Binder edits against a DUF1642 domain-containing protein

The target is a DUF1642 domain-containing protein from Vagococcus fluvialis.

Target sequence: MRIDDENKVVVPDFVAEWYEKTNTSYILGKMLELLEKSDDKRIAEWRWSCKGRMNNGLGNSQEVIAKMMMFGYTIEQPKKYYWRKKKEYLAWFEDRSYTYLNFDKFNEKVMITNATGLKNFTVLFTETEAHDLLKGDFDKFEKVECE

Starting minibinder sequence: SKITNIRIFSEEEARRLREEGAQKVMEYEDGGFKVEVYLDKEGKYTKVRIEDENGERINVIYSVEGMSYEDIIESAIRSAESFIEEMRQ

Computed backbone of the complex, before any changes:
Amino acid sequence: MRIDDENKVVVPDFVAEWYEKTNTSYILGKMLELLEKSDDKRIAEWRWSCKGRMNNGLGNSQEVIAKMMMFGYTIEQPKKYYWRKKKEYLAWFEDRSYTYLNFDKFNEKVMITNATGLKNFTVLFTETEAHDLLKGDFDKFEKVECE
Amino acid sequence: SKITNIRIFSEEEARRLREEGAQKVMEYEDGGFKVEVYLDKEGKYTKVRIEDENGERINVIYSVEGMSYEDIIESAIRSAESFIEEMRQ
């Protein structure tokens, strides 16, 4: 029966990493015990904060692990946004247009521009990517939902 | 690219040419596009202004901190080329 992609749960990459490293026995009960007892900082935070049908994180995270074992999983792609300079930080450089974080793939350069939608430029970034590219200026930018 | 009418100002000449608190360092045409390049007063950022045949303007701003004047000029040409190539598609 082939409906596996439709039933697959989407999980964070660190959950998938932990799961593959930990699920050596393929026994659900053991995996649920290992989830509850894990000292991995990211797993511990995730298991208590996991959202779902239940009103507690552990129950929700256990349901996720069970679904991963029964149906497989896909890795959540972090959401990407446009990043534009906040109005109060616009400098003499801007001609009354919002300016956005861009990565010029050809020159491998971080750039700020009012142009959008260019094919050879990366214009959408996760929060982590934007933070890494903008460094100390990150707080001068705001995320903007794409469409 | 088809660069014509290129003028690059010497570093001293650029300092005398002030516009909006910045120094114009170069101007040229690339096909139907007009390109102007500015360096901010502190020499930390460059702005590349690209104007298409319809008068629409794109500003590209990036850090040039620690770059020589010659490297700033070269980088600006390459940056403008990338944007112009995209706008022609």
């Amino acid at each position: 029966m082939r409906i596996d992609d439709e039933n697959k749960v989407v999980v964070p990459d660190f959950v998938a990493e932990w799961y593959e490293k930990t699920n050596t026995s393929y026994i659900l009960g053991k995996m649920l015990e290992l989830l509850e007892k894990s000292d991995d900082k990211r797993i511990a935070e995730w298991r208590w904060s996991c959202k779902g049908r239940m009103n507690n994180g552990l129950g929700n995270s256990q349901e996720v692990i069970a679904k991963m074992m029964m149906f497989g999983y896909t890795i959540e792609q972090p959401k990407k946004y446009y990043w534009r300079k906040k109005k109060e930080y616009l400098a003499w450089f801007e001609d009354r247009s919002y300016t956005y974080l861009n990565f010029d793939k050809f020159n491998e350069k971080v750039m700020i521009t009012n142009a959008t939608g260019l094919k050879n430029f990366t214009v959408l970034f996760t929060e982590t990517e934007a933070h890494d590219l903008l460094k100390g200026d990150f707080d001068k930018f705001e995320k903007v939902e794409c469409e | 690219s088809k660069i014509t009418n290129i003028r690059i100002f010497s570093e001293e000449e650029a300092r005398r040419l002030r516009e909006e608190g910045a120094q114009k360092v170069m101007e040229y045409e690339d096909g139907g596009f007009k390109v102007e390049v500015y360096l901010d007063k502190e020499g930390k950022y460059t702005k590349v202004r690209i104007e298409d045949e319809n008068g629409e303007r794109i500003n590209v701003i990036y850090s040039v901190e620690g770059m020589s004047y010659e490297d700033i000029i070269e980088s600006a040409i390459r940056s403008a080329e990338s944007f112009i190539e995209e706008m022609r598609q």

All the structures and binding effects here are computed, and none is measured.

1. Relative to the starting design, our first parent, R78W/F83R makes the predicted interaction much weaker. Both positions are in the binder's second helix, where R78 has a backbone-mediated hydrogen bond with target N107 and F83 nestles among target M111, T113, A115, L118 and F121. The mutant cannot be placed reliably. Putting a charge into that largely hydrophobic patch is a plausible cause, but the tryptophan could also contribute.

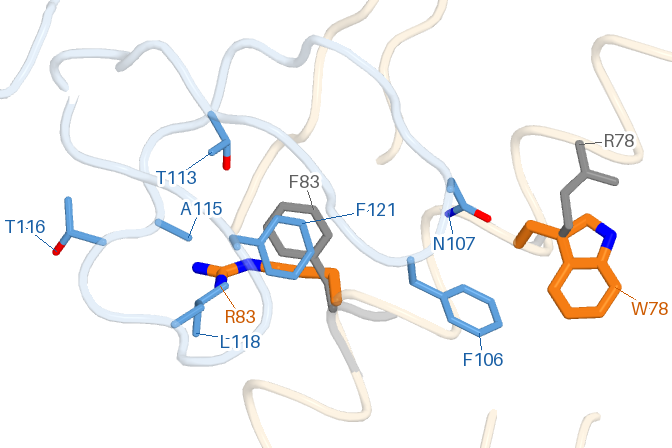
R78W/F83R is overlaid on the parent's pose near target N107, T113, L118 and F121, with old side chains gray, new ones orange and target residues blue. Here and below, any dashes link polar atoms that lie close in one sampled model; only those that persist from model to model count as bonds in the text.

2. The Q89N mutant, built from the same parent, is predicted to be neither stronger nor weaker. The binder's terminal Q89 only grazes target K119, and the shorter asparagine makes no lasting contact. There seems to be little to lose here, and the parent stays.

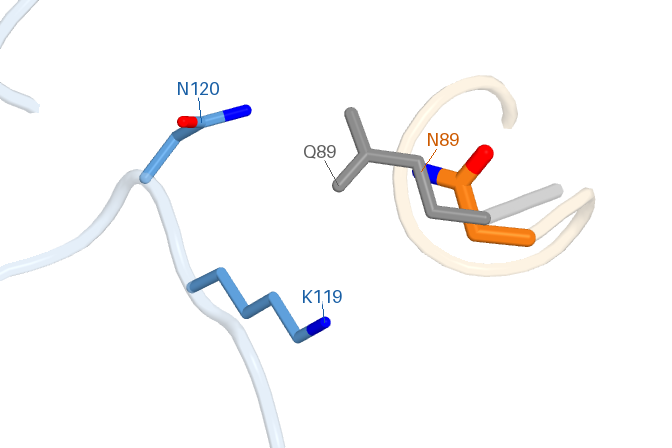
Q89N is shown beside target K119 and N120.

3. The E86S mutant is expected to bind about as tightly as the parent. In the binder's second helix, E86 lies against the target loop from L118 to F121 and hydrogen bonds with K119 and N120. Serine keeps only the bond to the K119 backbone, and binder F83 loses touch with target A115. The glutamate's extra contacts apparently add little net benefit. The edit is not kept.

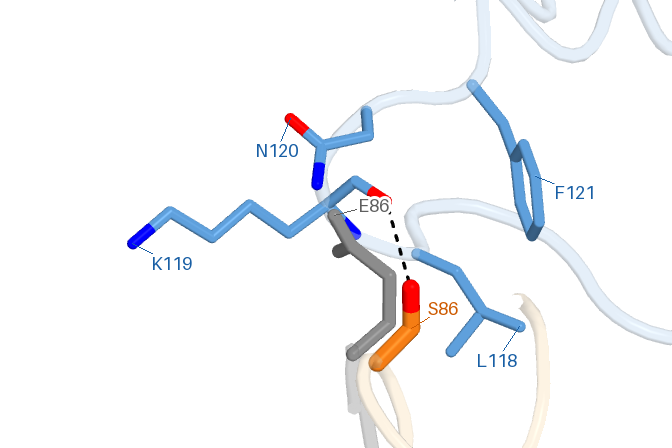
E86S is shown with target L118, K119, N120 and F121.

4. Compared with the parent, A22F/F83Y greatly weakens the modelled interaction. Binder A22 sits in a loop against target W92, while binder F83 occupies the patch around target M111 and F121. Both edits add bulk, so either could crowd its site, but with no dependable bound structure the blame cannot be divided.

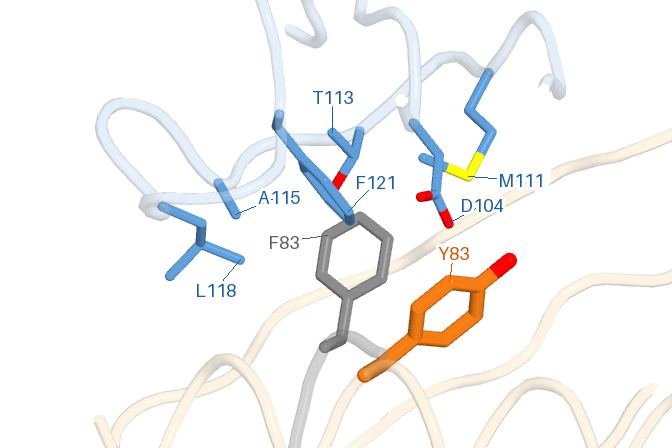
The F83Y edit is shown among target M111, T113, A115, L118 and F121.

5. Made from the same parent, E86K is the weaker binder by prediction. It reverses the charge facing the target's L118 to F121 loop, and the mutant's placement is uncertain. Since serine is tolerated, losing the acid is an unlikely explanation. Repulsion between the new lysine and target K119 fits better.

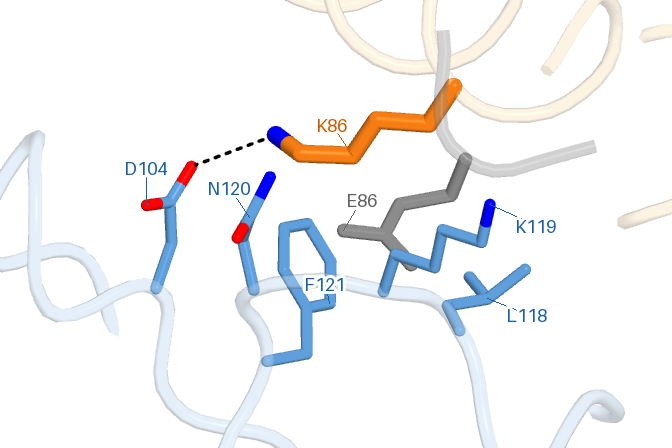
E86K is shown near target D104, L118, K119, N120 and F121.

6. The F83Q mutant is computed to bind less tightly than the parent, and it yields no trustworthy pose. This time position 83 changes alone. A flexible, polar glutamine is probably a poor substitute for a flat hydrophobic ring against target M111, L118 and F121.

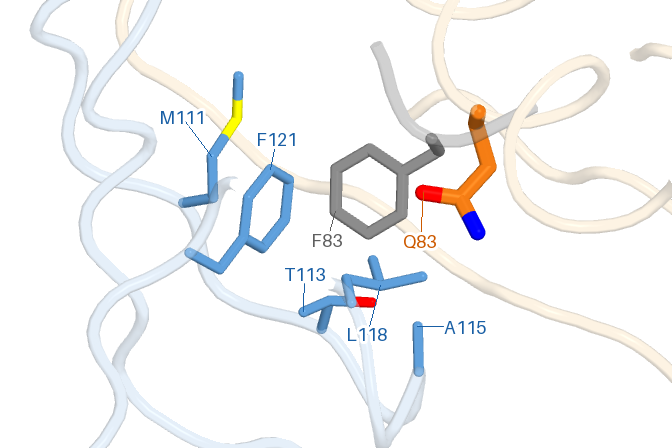
F83Q is shown with target M111, T113, A115, L118 and F121.

7. Relative to the parent, K47Y makes the predicted interaction much stronger. On the binder's fourth strand, lysine touches target F93, whereas tyrosine reaches both F93 and E94. Nearby, binder R57 gains a salt bridge to target D95, and binder N59 trades its hydrogen bond to D95 for one to the E94 backbone. Binder D40 and Y62 lose their contacts with target F93 and M111, respectively. A broad, rigid ring likely complements F93 better than a mobile charged chain does. This mutant becomes the parent.

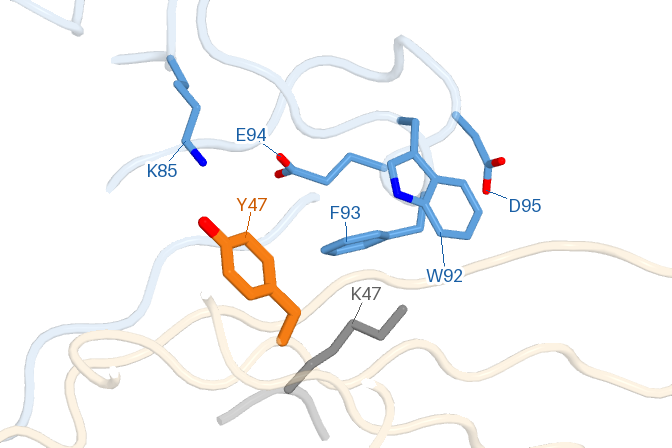
K47Y is shown beside target W92, F93, E94 and D95.

8. The R16E/Y38R mutant, built on that parent, is predicted to be the stronger binder. Position 16, in the first helix, has no stable target contact as either residue. On the third strand, R38 lies against target W92 and F93, as the tyrosine does. Binder E36 gains contact with target F93 while binder A22 loses it, and binder Y47 now reaches target A91. This suggests a better arrangement around the target's aromatic pair, though this mutant alone cannot separate the edits. Both carry forward.

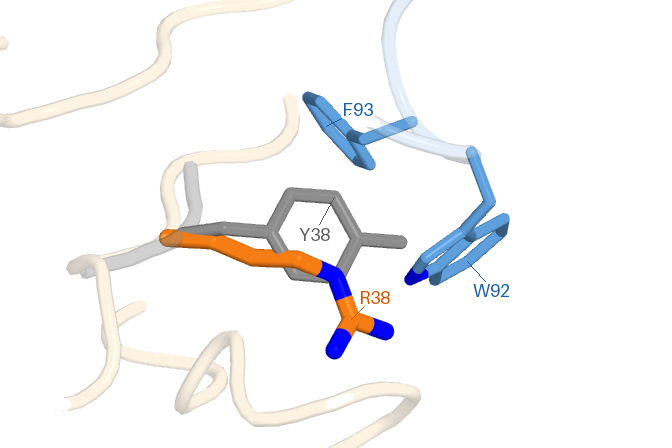
The Y38R edit is shown against target W92 and F93.

9. The E36A/R38S mutant is expected to bind far less tightly than the parent. Both third-strand side chains shrink, so A36 no longer reaches target F93, and S38 leaves target W92 and only brushes F93. Binder E19 also loses W92, and binder R49 loses its hydrogen bond to the F93 backbone and its salt bridge to target D95. Long side chains here may both cover the aromatic pair and hold their neighbors in place.

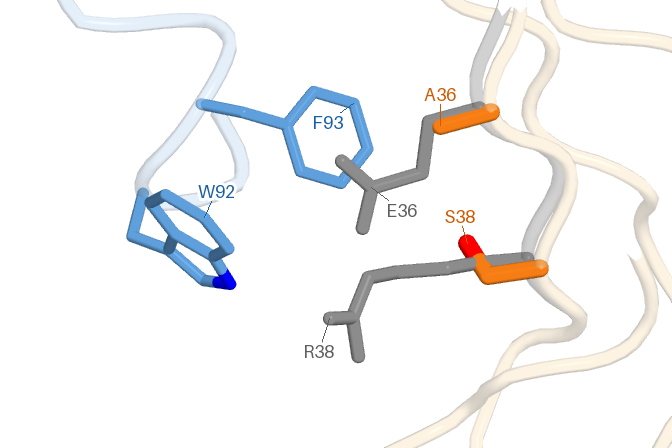
E36A/R38S is shown with target W92 and F93.

10. Against the parent, S82R strengthens the computed interaction. Serine at this position in the second helix makes no persistent target contact. Arginine forms a salt bridge with target D104 and rests against target F106 and F121. Its length and flat, charged tip seem well suited to an acid flanked by aromatic rings. The edit joins the parent.

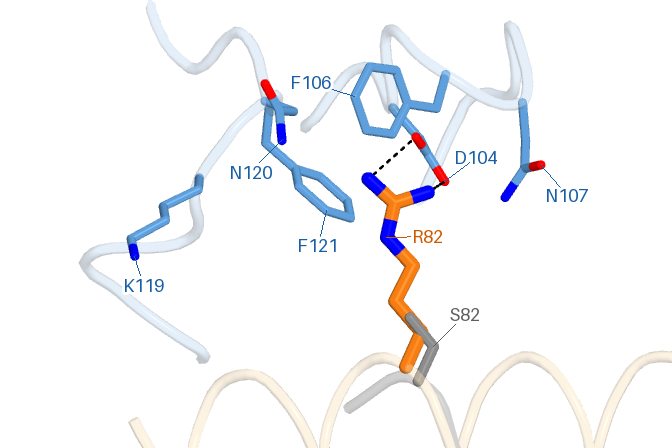
S82R is shown near target D104, F106 and F121.

11. Built from the updated parent, R82K is the weaker binder in the prediction. Lysine keeps the salt bridge to target D104 and the contact with F121, but loses F106. Positive charge alone therefore seems insufficient, and arginine's broader guanidinium group probably adds useful packing.

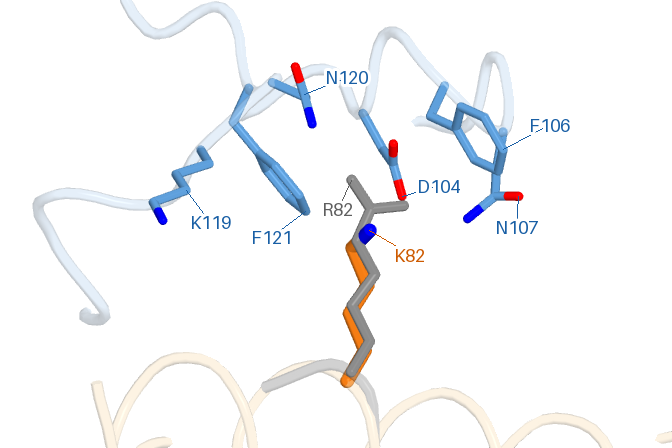
R82K is shown near target D104, F106 and F121.

12. The R57H mutant is predicted to bind less tightly than the parent. On the fifth strand, histidine preserves the backbone-mediated hydrogen bond with target N114, but replaces the salt bridge to target D95 with a hydrogen bond and packing. Binder E36, R38 and Y47 also lose contacts around target A91 to F93, despite gains for binder A22 and I61. A mostly neutral histidine is likely a poorer partner for the aspartate.

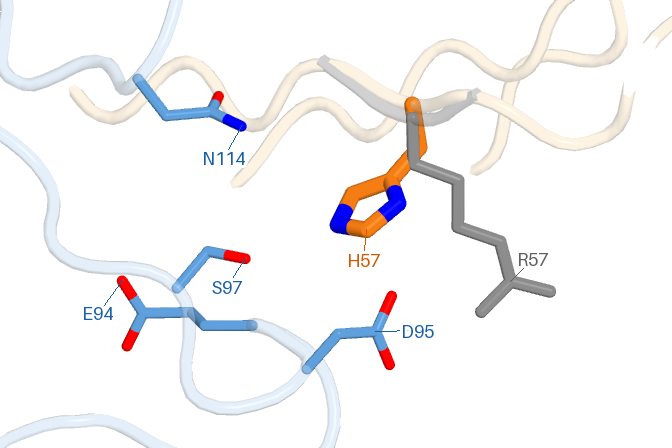
R57H is shown with target E94, D95 and N114.

13. Relative to the parent, F83Y alone makes the modelled interaction much weaker. Tyrosine still touches target L118 and F121 but gives up M111, T113 and A115, and some packing around target A91 and F93 goes too. The added hydroxyl probably finds neither room nor a polar partner. This edit could thus account for the A22F/F83Y result, although the parent differs and the effect of A22F remains unknown.

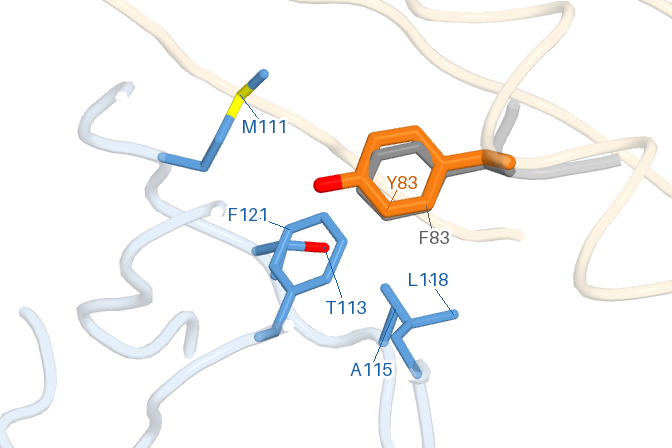
F83Y is shown among target M111, T113, A115, L118 and F121.

14. The E19F/R38Q mutant comes out as a weaker predicted binder than its parent. In a binder loop, F19 keeps the glutamate's contact with target W92 and adds a backbone-mediated hydrogen bond to it. Q38 keeps target F93 but loses W92. Binder Y47 also loses target A91 and E94, and binder R49 loses its bond to the F93 backbone. The shorter glutamine may loosen this cluster, but its effect is not isolated.

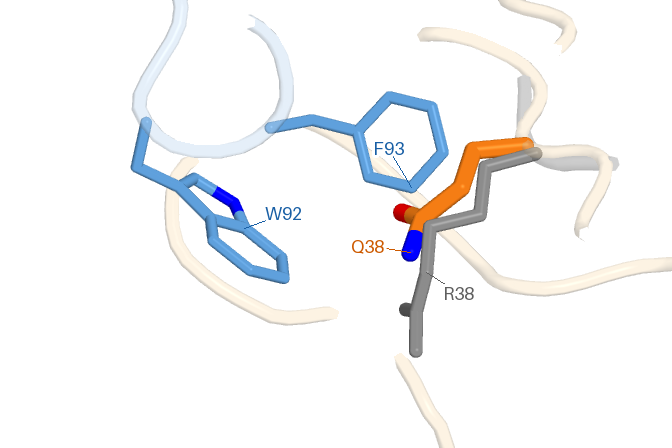
The R38Q edit is shown beside target W92 and F93.

15. The E36R mutant is computed to bind less tightly than the parent. Glutamate on the third strand touches target F93, while arginine finds no lasting target contact, and binder R38 loses target W92. Placing another positive charge beside R38 may push both side chains out of position.

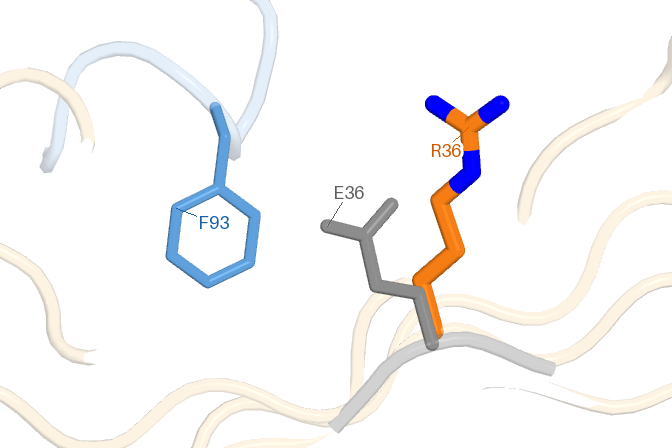
E36R is shown next to target F93.

16. Compared with the parent, I58T/E86L leaves the predicted interaction about as strong. On the fifth strand, threonine is beta-branched like isoleucine and keeps the contact with target A115. L86 retains target L118 and exchanges a hydrogen bond to the K119 backbone for packing against F121. Elsewhere, binder E20 gains a hydrogen bond to target W92, and contacts around target F93 reshuffle. Both edits may be tolerated, or their effects may cancel. Neither is kept.

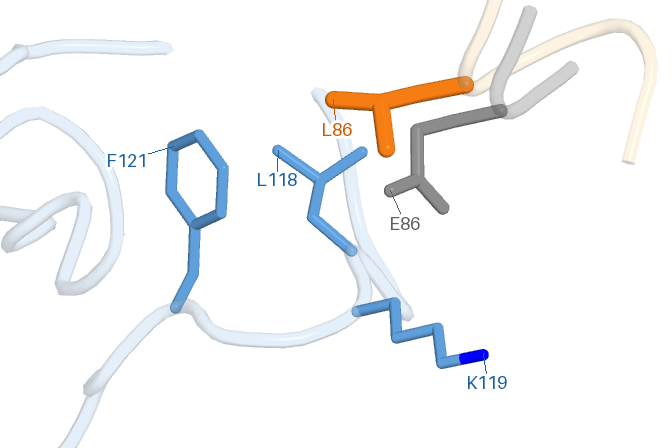
The E86L edit is shown with target L118, K119 and F121.

17. The Y47K mutant restores the starting residue and is predicted to be much weaker than the parent. Lysine holds on to target F93 but not A91 or E94, and binder E36 loses F93. Together with K47Y, this supports a large contribution from the tyrosine in both the early and later backgrounds.

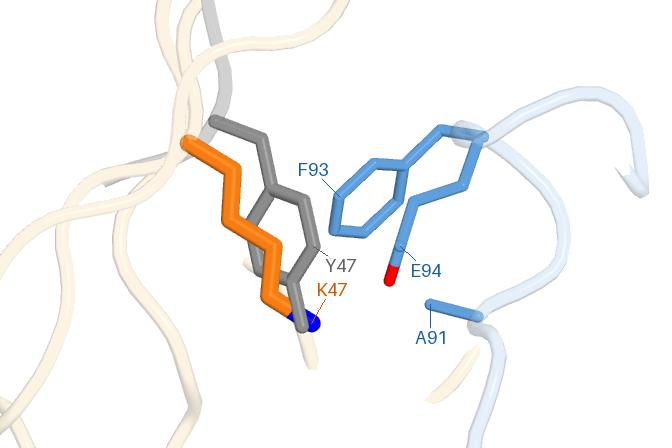
Y47K is shown against target A91, F93 and E94.

18. The R38Y mutant is expected to bind less tightly than the parent. Tyrosine still contacts target W92 and F93, but binder E36 loses F93, binder Y47 loses target E94, and binder R49 loses its bond to the F93 backbone. Because binder E16 stays in place, this isolates a benefit from R38, perhaps through organizing its neighbors. Whether R16E helps is unresolved.

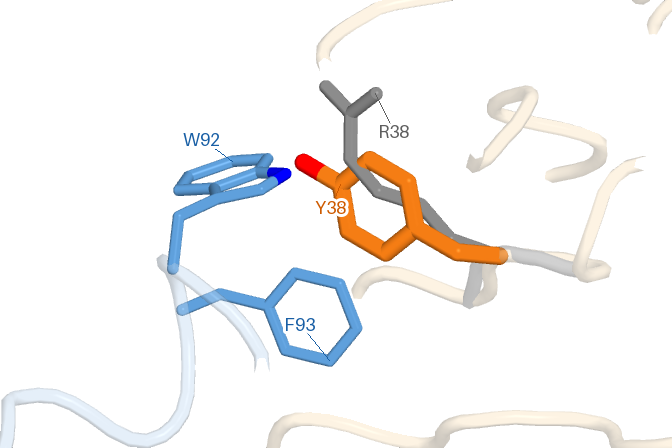
R38Y is shown against target W92 and F93.

The best design overall is the parent established by mutant 10. It carries R16E/Y38R/K47Y/S82R, has a confidently modelled interface, and is predicted to bind much more strongly than the starting design.

Final sequence: SKITNIRIFSEEEARELREEGAQKVMEYEDGGFKVEVRLDKEGKYTYVRIEDENGERINVIYSVEGMSYEDIIESAIRSAERFIEEMRQ

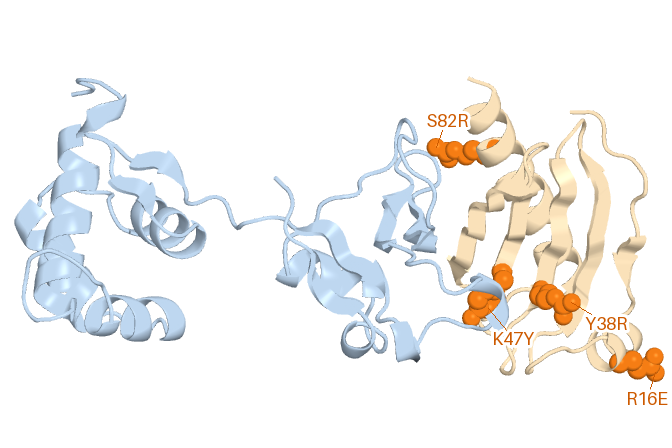
The whole final complex is shown with the target pale blue, the binder pale orange and the side chains that differ from the start as orange spheres.

So what does this target want? Around its W92 and F93, the predictions favor a tyrosine at binder position 47, supported by arginine at 38 and glutamate at 36. They disfavor lysine at 47, tyrosine at 38, arginine at 36, and shortening 36 and 38 together. Target D95 pairs with binder R49 and R57, and histidine is a poorer choice at 57. Binder N59 and I61 make backbone hydrogen bonds with target N114 and I112, although no edit tests those positions or R49.

On the binder's second helix, the predictions favor phenylalanine at 83 for the hydrophobic patch around target M111, L118 and F121, and arginine over lysine or serine at 82 for target D104 and F106. Binder positions 58, 86 and 89 appear more forgiving. The substitutions to avoid on this helix, by prediction, are lysine at 86 and polar groups at 83, even the hydroxyl of a tyrosine.